# Designing a nanobody against a DUF3108 domain-containing protein

The target is a DUF3108 domain-containing protein from Chloroflexota.

Target sequence: MRFIVREQPKERRRSSGQMRYEQDGRPTGAMETWRVSCPMTGYEVLRVDLDAQDAPSGHSYLYHLVRQENGRFERLGVRFWGSGITVEATLIFDEQGITGTRTVNGITYPVDAPGGTFWFPSSIGLGLLAGVSSTETAVTLNTDLSEPTAAFAIRTVDIATQWGDKTTLNTAGQAFAVRPFTIQWADQTRTLWLNEHNWPLKMARGDGLTAIETRYVRY

Starting nanobody, numbered sequentially along the chain: QVQLVESGGGLVQAGGSLRLSCAASGFTGSILGMGWYRQAPGKEREFVAAIKWRDGTTYYADSVKGRFTISRDNAKNTVYLQMNSLKPEDTAVYYCAVLVDDFGDDWDDLVYWGQGTQVTVSS

This is the structural model for those sequences.
Amino acid sequence: MRFIVREQPKERRRSSGQMRYEQDGRPTGAMETWRVSCPMTGYEVLRVDLDAQDAPSGHSYLYHLVRQENGRFERLGVRFWGSGITVEATLIFDEQGITGTRTVNGITYPVDAPGGTFWFPSSIGLGLLAGVSSTETAVTLNTDLSEPTAAFAIRTVDIATQWGDKTTLNTAGQAFAVRPFTIQWADQTRTLWLNEHNWPLKMARGDGLTAIETRYVRY
Amino acid sequence: QVQLVESGGGLVQAGGSLRLSCAASGFTGSILGMGWYRQAPGKEREFVAAIKWRDGTTYYADSVKGRFTISRDNAKNTVYLQMNSLKPEDTAVYYCAVLVDDFGDDWDDLVYWGQGTQVTVSS
Repeated sequence: MRFIVREQPKERRRSSGQMRYEQDGRPTGAMETWRVSCPMTGYEVLRVDLDAQDAPSGHSYLYHLVRQENGRFERLGVRFWGSGITVEATLIFDEQGITGTRTVNGITYPVDAPGGTFWFPSSIGLGLLAGVSSTETAVTLNTDLSEPTAAFAIRTVDIATQWGDKTTLNTAGQAFAVRPFTIQWADQTRTLWLNEHNWPLKMARGDGLTAIETRYVRY
Repeated sequence: QVQLVESGGGLVQAGGSLRLSCAASGFTGSILGMGWYRQAPGKEREFVAAIKWRDGTTYYADSVKGRFTISRDNAKNTVYLQMNSLKPEDTAVYYCAVLVDDFGDDWDDLVYWGQGTQVTVSS
């Protein structure tokens, strides 16, 4: 069952939005809804719901990140379903690395991996790399589902990042000052157009897949 | 059920001191942080102090810096607020809050609040 991402009554809201995905200019039906709040001074919660059930891929992701305001991760909850695979993961971040559990189709695997600069697989999650100056490696979750037992396992990858020049993005009848940020890892490339708070308002994946923000709010 | 037990409030003369305590229990995850907030009559609840559980980093409202000290005892899941050089404007109900890492079925019960303890500073 899809769990609806929502703030607790006492959390202070910071930002929210919804990115809508297109392939070659045509809507795919995929949406990435996200919310950022402050549950307690010094902490930030990022909730992401990537819904692609009506898209060709037929999958969904839920992410629940608790982090310190300086960007240090505390805990990440993950749920994924699609392509005959169901994943639940709970990851704990500390000075010694990443621990927790990963359950794939009802089989639980322990997680014990080296830490590092981390992102979770989504356009919003990839944008978290923008807060980190010059890094050659990062840590993420495996989204190659051809080997189901490795689904969402921790991976350390070499990355390259590059900032472009500031520009203006017009979406939903509003103009935003943005700056392009390109990330490359393995055979993947993504460009994000980030606002002044480093939230992505657009994503492009050089093969015609794009996402654009349609409901950005700053509170 | 998560429970927060606050103690240490009371009546004190201006310039005096009080020490508040708050013990957390009944949670299934880990404490990520604890803090103190206060609410004076007719005013909104305001931040006082917080401490990150893992590394001990502290935060203070400007109005209490230098006078209040937050500390923790990890073994007892307890946070303390030492309040020195108290002023009449410190009069309020003081609330303990705990941020817990509770990945229950719905991922939405992160912060729990105490019932509050009255601090009254007479002139």

All structures and binding effects here are computed predictions, not bench measurements.

## CDR3 and the target's strands

Round 1 makes G33Q, D106L and D108N in the binder, whose old residues only graze the target: G33 at M40 and Y43, D106 at F3, and D108 at R6 and Q8. With these mutations, binding is expected to be far poorer. No reliable pose emerges, and such faint contacts don't explain why.

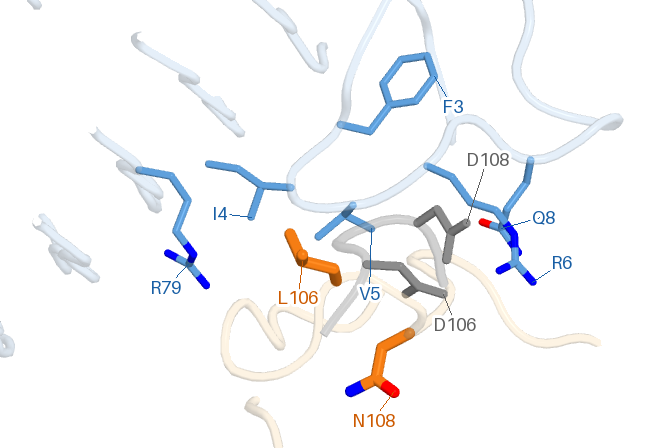
D106L and D108N near target F3, R6 and Q8, with old side chains gray, new ones orange and target residues blue. Dashes in these pictures mark polar contacts in a single prediction; the text goes by what most predictions agree on, which may be fewer bonds.

Round 2 tries D105E and W107F. The backbone of D105 hydrogen-bonds to target R79, while W107 lies against target L62, H64 and G77 through R79, with a backbone hydrogen bond to H64. Carrying both, the nanobody is predicted to bind more strongly than the starting design, and it becomes the parent sequence. Yet F107 has no steady partner, and E105 sits near the like-charged target E88. These contacts don't account for the gain, though CDR3 may settle better without the bulky tryptophan.

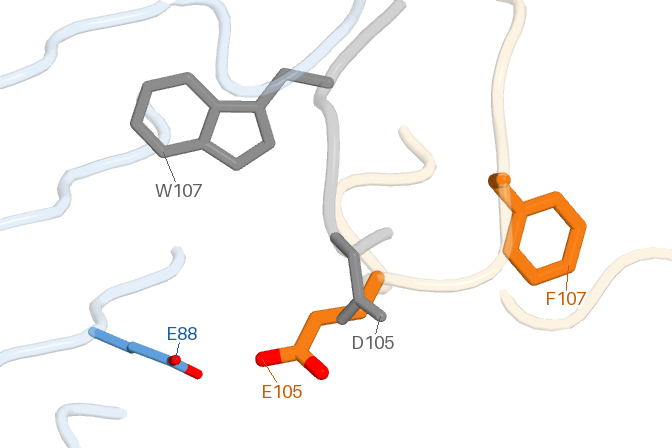
W107F and D105E with target E88, the old binder overlaid on the new pose.

## Around target M40, Y43 and R75

Round 3 combines D55E, Y59I and L99K. D55 brushes target Q68 and R72, Y59 rests on G42, and L99 nestles against P39, M40 and Y43. For this variant, the interface is predicted to bind far worse, with no dependable pose. Putting a charge into the greasy patch around position 99 is one plausible cause.

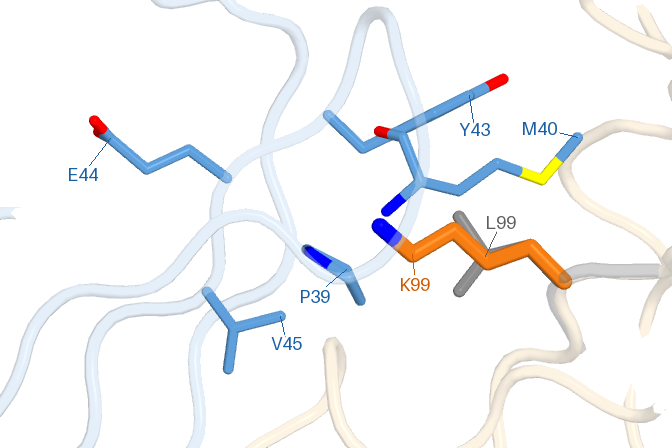
L99K near target P39, M40 and Y43, the variant overlaid on the earlier design's pose.

Round 4 makes G33W, G35L and D101W. Both glycines lie at the edge of target M40, G33 also near Y43, and D101 forms a salt bridge with target R75. Following these mutations, predicted binding drops steeply and the placement is uncertain. Tryptophan cannot keep the salt bridge, and the glycine sites may lack room for so much bulk.

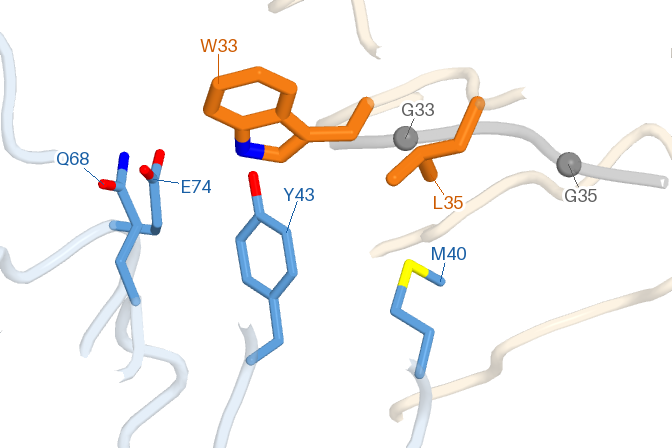
G33W and G35L near target M40 and Y43.

Round 5 pairs R54V with F103P. R54 forms a salt bridge with target E74 and leans on D94, though it is close to the positive R72. F103 spreads across target V5, H64, R75, L76, G77 and T90. Taken together, the mutations appear to disfavor predicted binding strongly. No convincing complex forms, perhaps because a charge pair and a broad aromatic contact go at once.

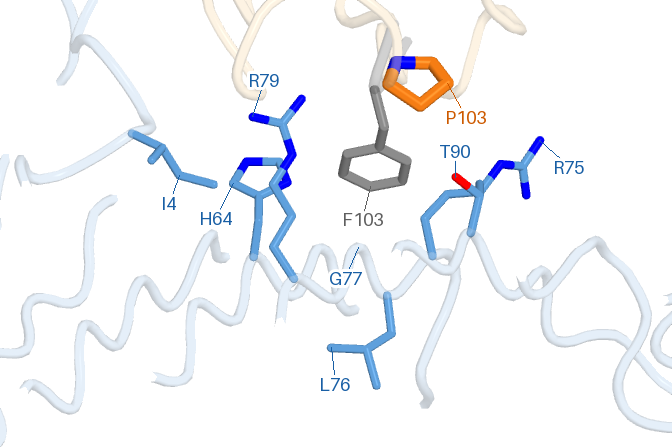
F103P near target H64, R75, G77 and T90.

## The end of CDR3 and the CDR1 glycines

Round 6 introduces L110Y and V111E. Both old residues hydrogen-bond to target Q8 through their backbones, with L110 also touching V5, V45 and H64, and V111 touching P39. If both mutations are made, binding is expected to be much poorer. The pose is unresolved; tyrosine may fit badly, and glutamate is an awkward neighbor for a nonpolar proline.

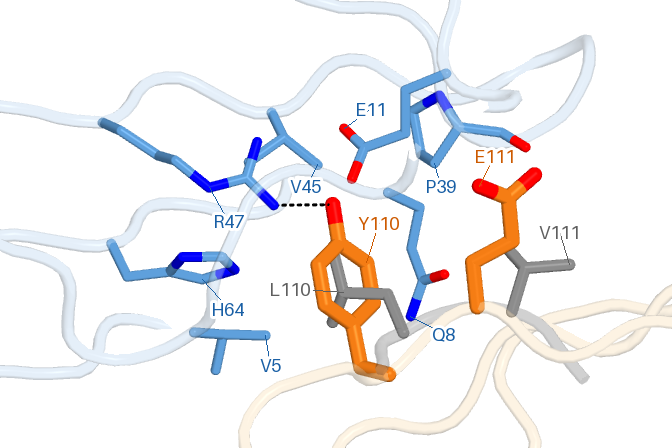
L110Y and V111E near target V5, Q8, P39 and V45.

Round 7 changes CDR1 with S30G, G33S and G35H. S30 skims target R75, and the glycines make only their marginal contacts around M40. Carrying these, the nanobody is predicted to be a far weaker binder than the parent sequence, and it finds no trustworthy pose. There is little contact to lose, so I suspect crowding or an altered loop shape.

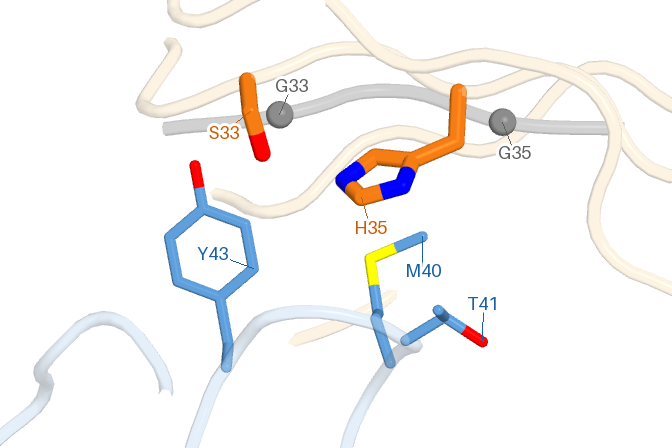
G35H and G33S near target M40, T41 and Y43.

Round 8 tests G35M, L99W and D109Q. G35 borders target M40, L99 fills the P39/M40/Y43 patch, and D109 contacts Q8 and forms a salt bridge with R6. This variant's modelled interface binds much worse, with no settled placement. Two larger side chains may compete for space beside M40, and glutamine gives up the charge pairing.

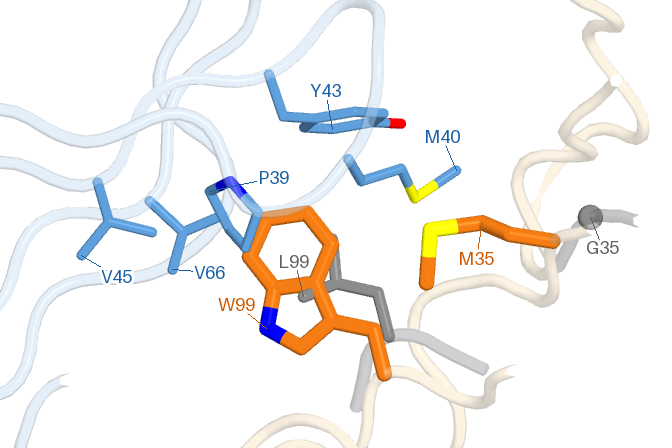
L99W and G35M near target P39, M40 and Y43.

Round 9 makes G33H, Y59A and L110F. G33 is just within reach of target M40 and Y43, Y59 covers G42, and L110 meets V5, Q8, V45 and H64. Following the mutations, expected binding falls sharply and the pose is again unreliable. Every variant that replaces G33 has fared badly, suggesting glycine suits this spot, although it is never mutated alone.

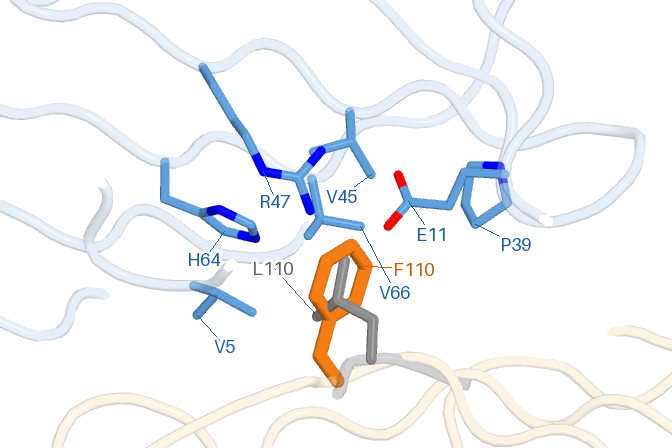
L110F near target V5, V45 and H64.

## Polar contacts at target R75, E74 and Q68

Round 10 brings M34I, D101E and D108E. M34 hardly reaches target M40, D101 pairs with R75, and the backbone of D108 hydrogen-bonds to R6. As a set, these appear to disfavor modelled binding heavily, leaving no credible pose. All charges are kept, so side-chain length may matter, or isoleucine may disturb the nanobody's core.

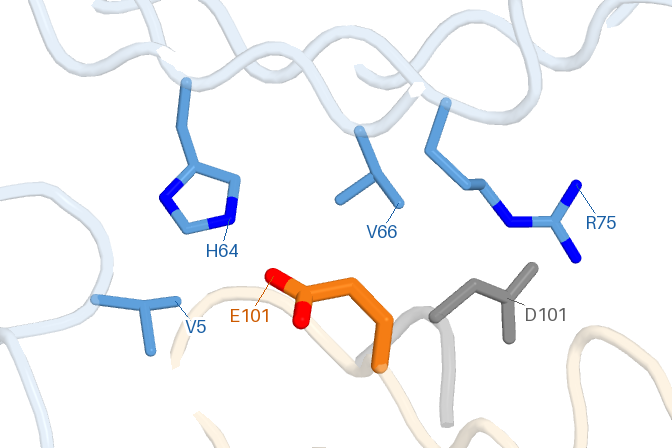
D101E near target H64, V66 and R75.

Round 11 makes K52N, V100T and V111I. K52 lies against target Y43 and hydrogen-bonds to Q68, V100 has no lasting target contact, and V111 meets Q8 and P39. If all three go in, binding is expected to be far better, and this becomes the new parent sequence.

N52 hydrogen-bonds to target Y43 and E74, while binder D55 and Y59 pick up hydrogen bonds to target Q68. I111 keeps the backbone bond to Q8 and now rests on M40. T100 stays out of steady contact, and binder L32 loses its packing against target Y43. The shorter asparagine plausibly lets CDR2 form a closer polar network, but no mutation can be credited individually.

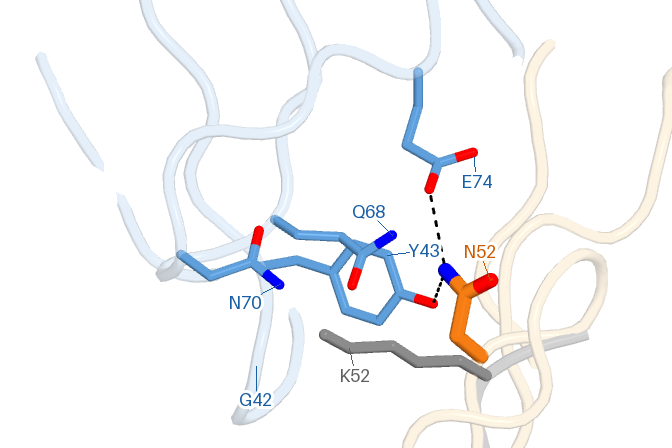
K52N near target Y43, Q68 and E74.

## Target Q8 and the patch around V66

Round 12 tries G35N, D108Y and D109W. G35 lightly touches target M40, D108 grazes V5 and R6, and D109 sits against Q8. Carrying these, the nanobody is predicted to be a weaker binder, so the parent sequence stays.

N35 contacts target M40 and hydrogen-bonds to the T41 backbone, and Y108 meets V5. W109 spans target Q8, E11, P39 and V45. Binder F107 gains target H64 and G77, but L32 trades V66 and R75 for Y43, and Y37 loses its own bond to the T41 backbone. The added contacts seem to come at the expense of better ones.

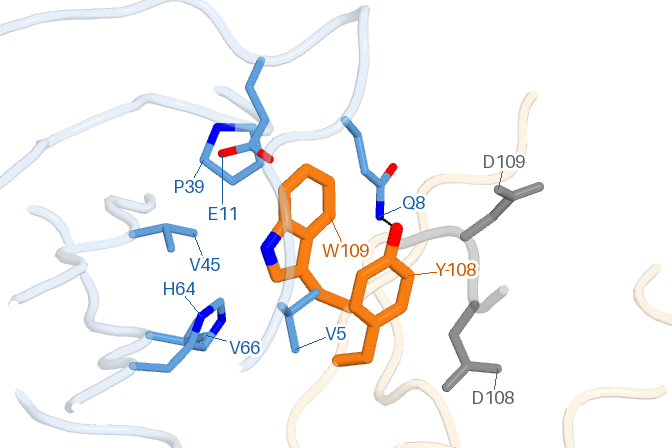
D109W and D108Y near target V5, Q8, E11, P39 and V45, the old binder overlaid on the new pose.

Round 13 combines L32F, F103E and D109S. L32 touches target V66 and R75 and makes a backbone hydrogen bond to Y43. F103 covers target V5, H64, R75, G77 and T90, and D109 adjoins Q8. For this variant, the interface is predicted to bind far worse.

F32 keeps leucine's contacts and adds packing against target Y43 and E74, and S109 hydrogen-bonds to Q8. However, E103 has no stable partner, and binder R54 loses a salt bridge to target E95. Losing the ring at 103 is the likeliest cause, consistent with round 5.

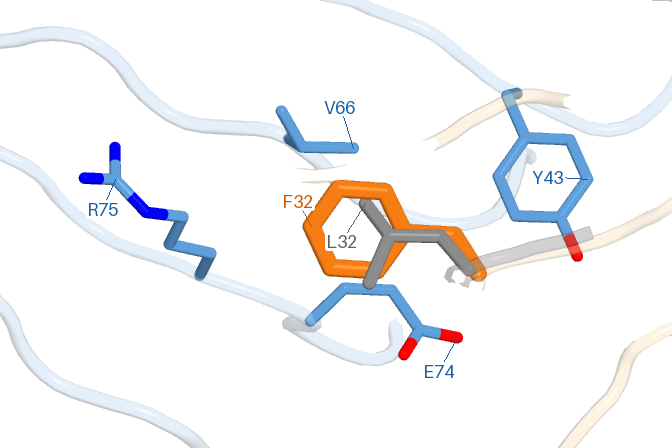
L32F near target Y43, V66, E74 and R75.

Round 14 makes L32R, Y59S and L110Q. L32 meets target Y43, V66 and R75, Y59 lies on G42 and hydrogen-bonds to Q68, and L110 contacts Q8 and V45. Following these mutations, predicted binding is greatly reduced, with no well-defined pose. Arginine may be repelled by target R75, and the other two mutations sacrifice nonpolar packing.

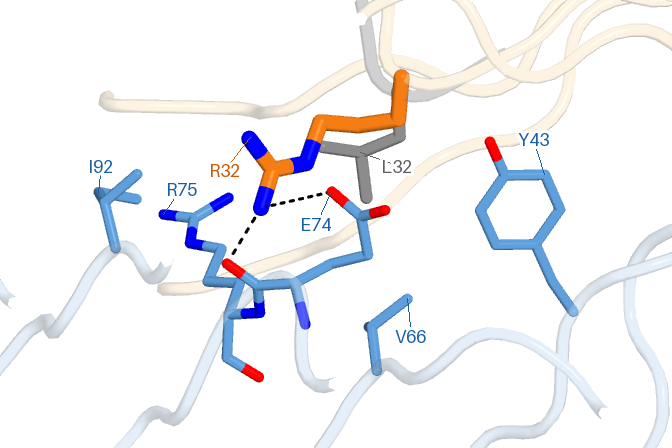
L32R near target Y43, V66, E74 and R75.

## What this target wants from a binder

The best design is the one made in round 11, carrying K52N, V100T, D105E, W107F and V111I. It is predicted to bind far better than the start, with a confidently modelled interface.

Final sequence: QVQLVESGGGLVQAGGSLRLSCAASGFTGSILGMGWYRQAPGKEREFVAAINWRDGTTYYADSVKGRFTISRDNAKNTVYLQMNSLKPEDTAVYYCAVLTDDFGEDFDDLIYWGQGTQVTVSS

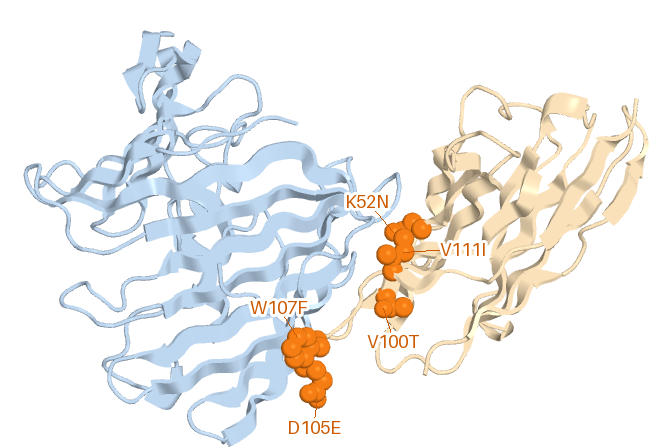
The final complex, with the target pale blue, the binder pale orange and side chains that differ from the start as orange spheres.

The predictions favor medium-sized aliphatic side chains on the binder: L99 and I111 around target M40, L110 against V45, and L32 against V66. They also favor an aromatic F103 across target H64, R75 and G77. The preferred polar contacts are binder N52 to target Y43 and E74, D55 and Y59 to Q68, and the backbone of 110 and 111 to Q8. Salt bridges join binder R54 to target E74 and E95, D55 to R72, and D101 to R75.

The predictions argue against replacing binder G33 or G35, putting charges at the nonpolar sites, enlarging L99 or L110 to aromatics, and removing the rings at 59 or 103. Every round changes more than one residue, so each preference is an inference, and extra contacts alone are a poor guide to predicted binding.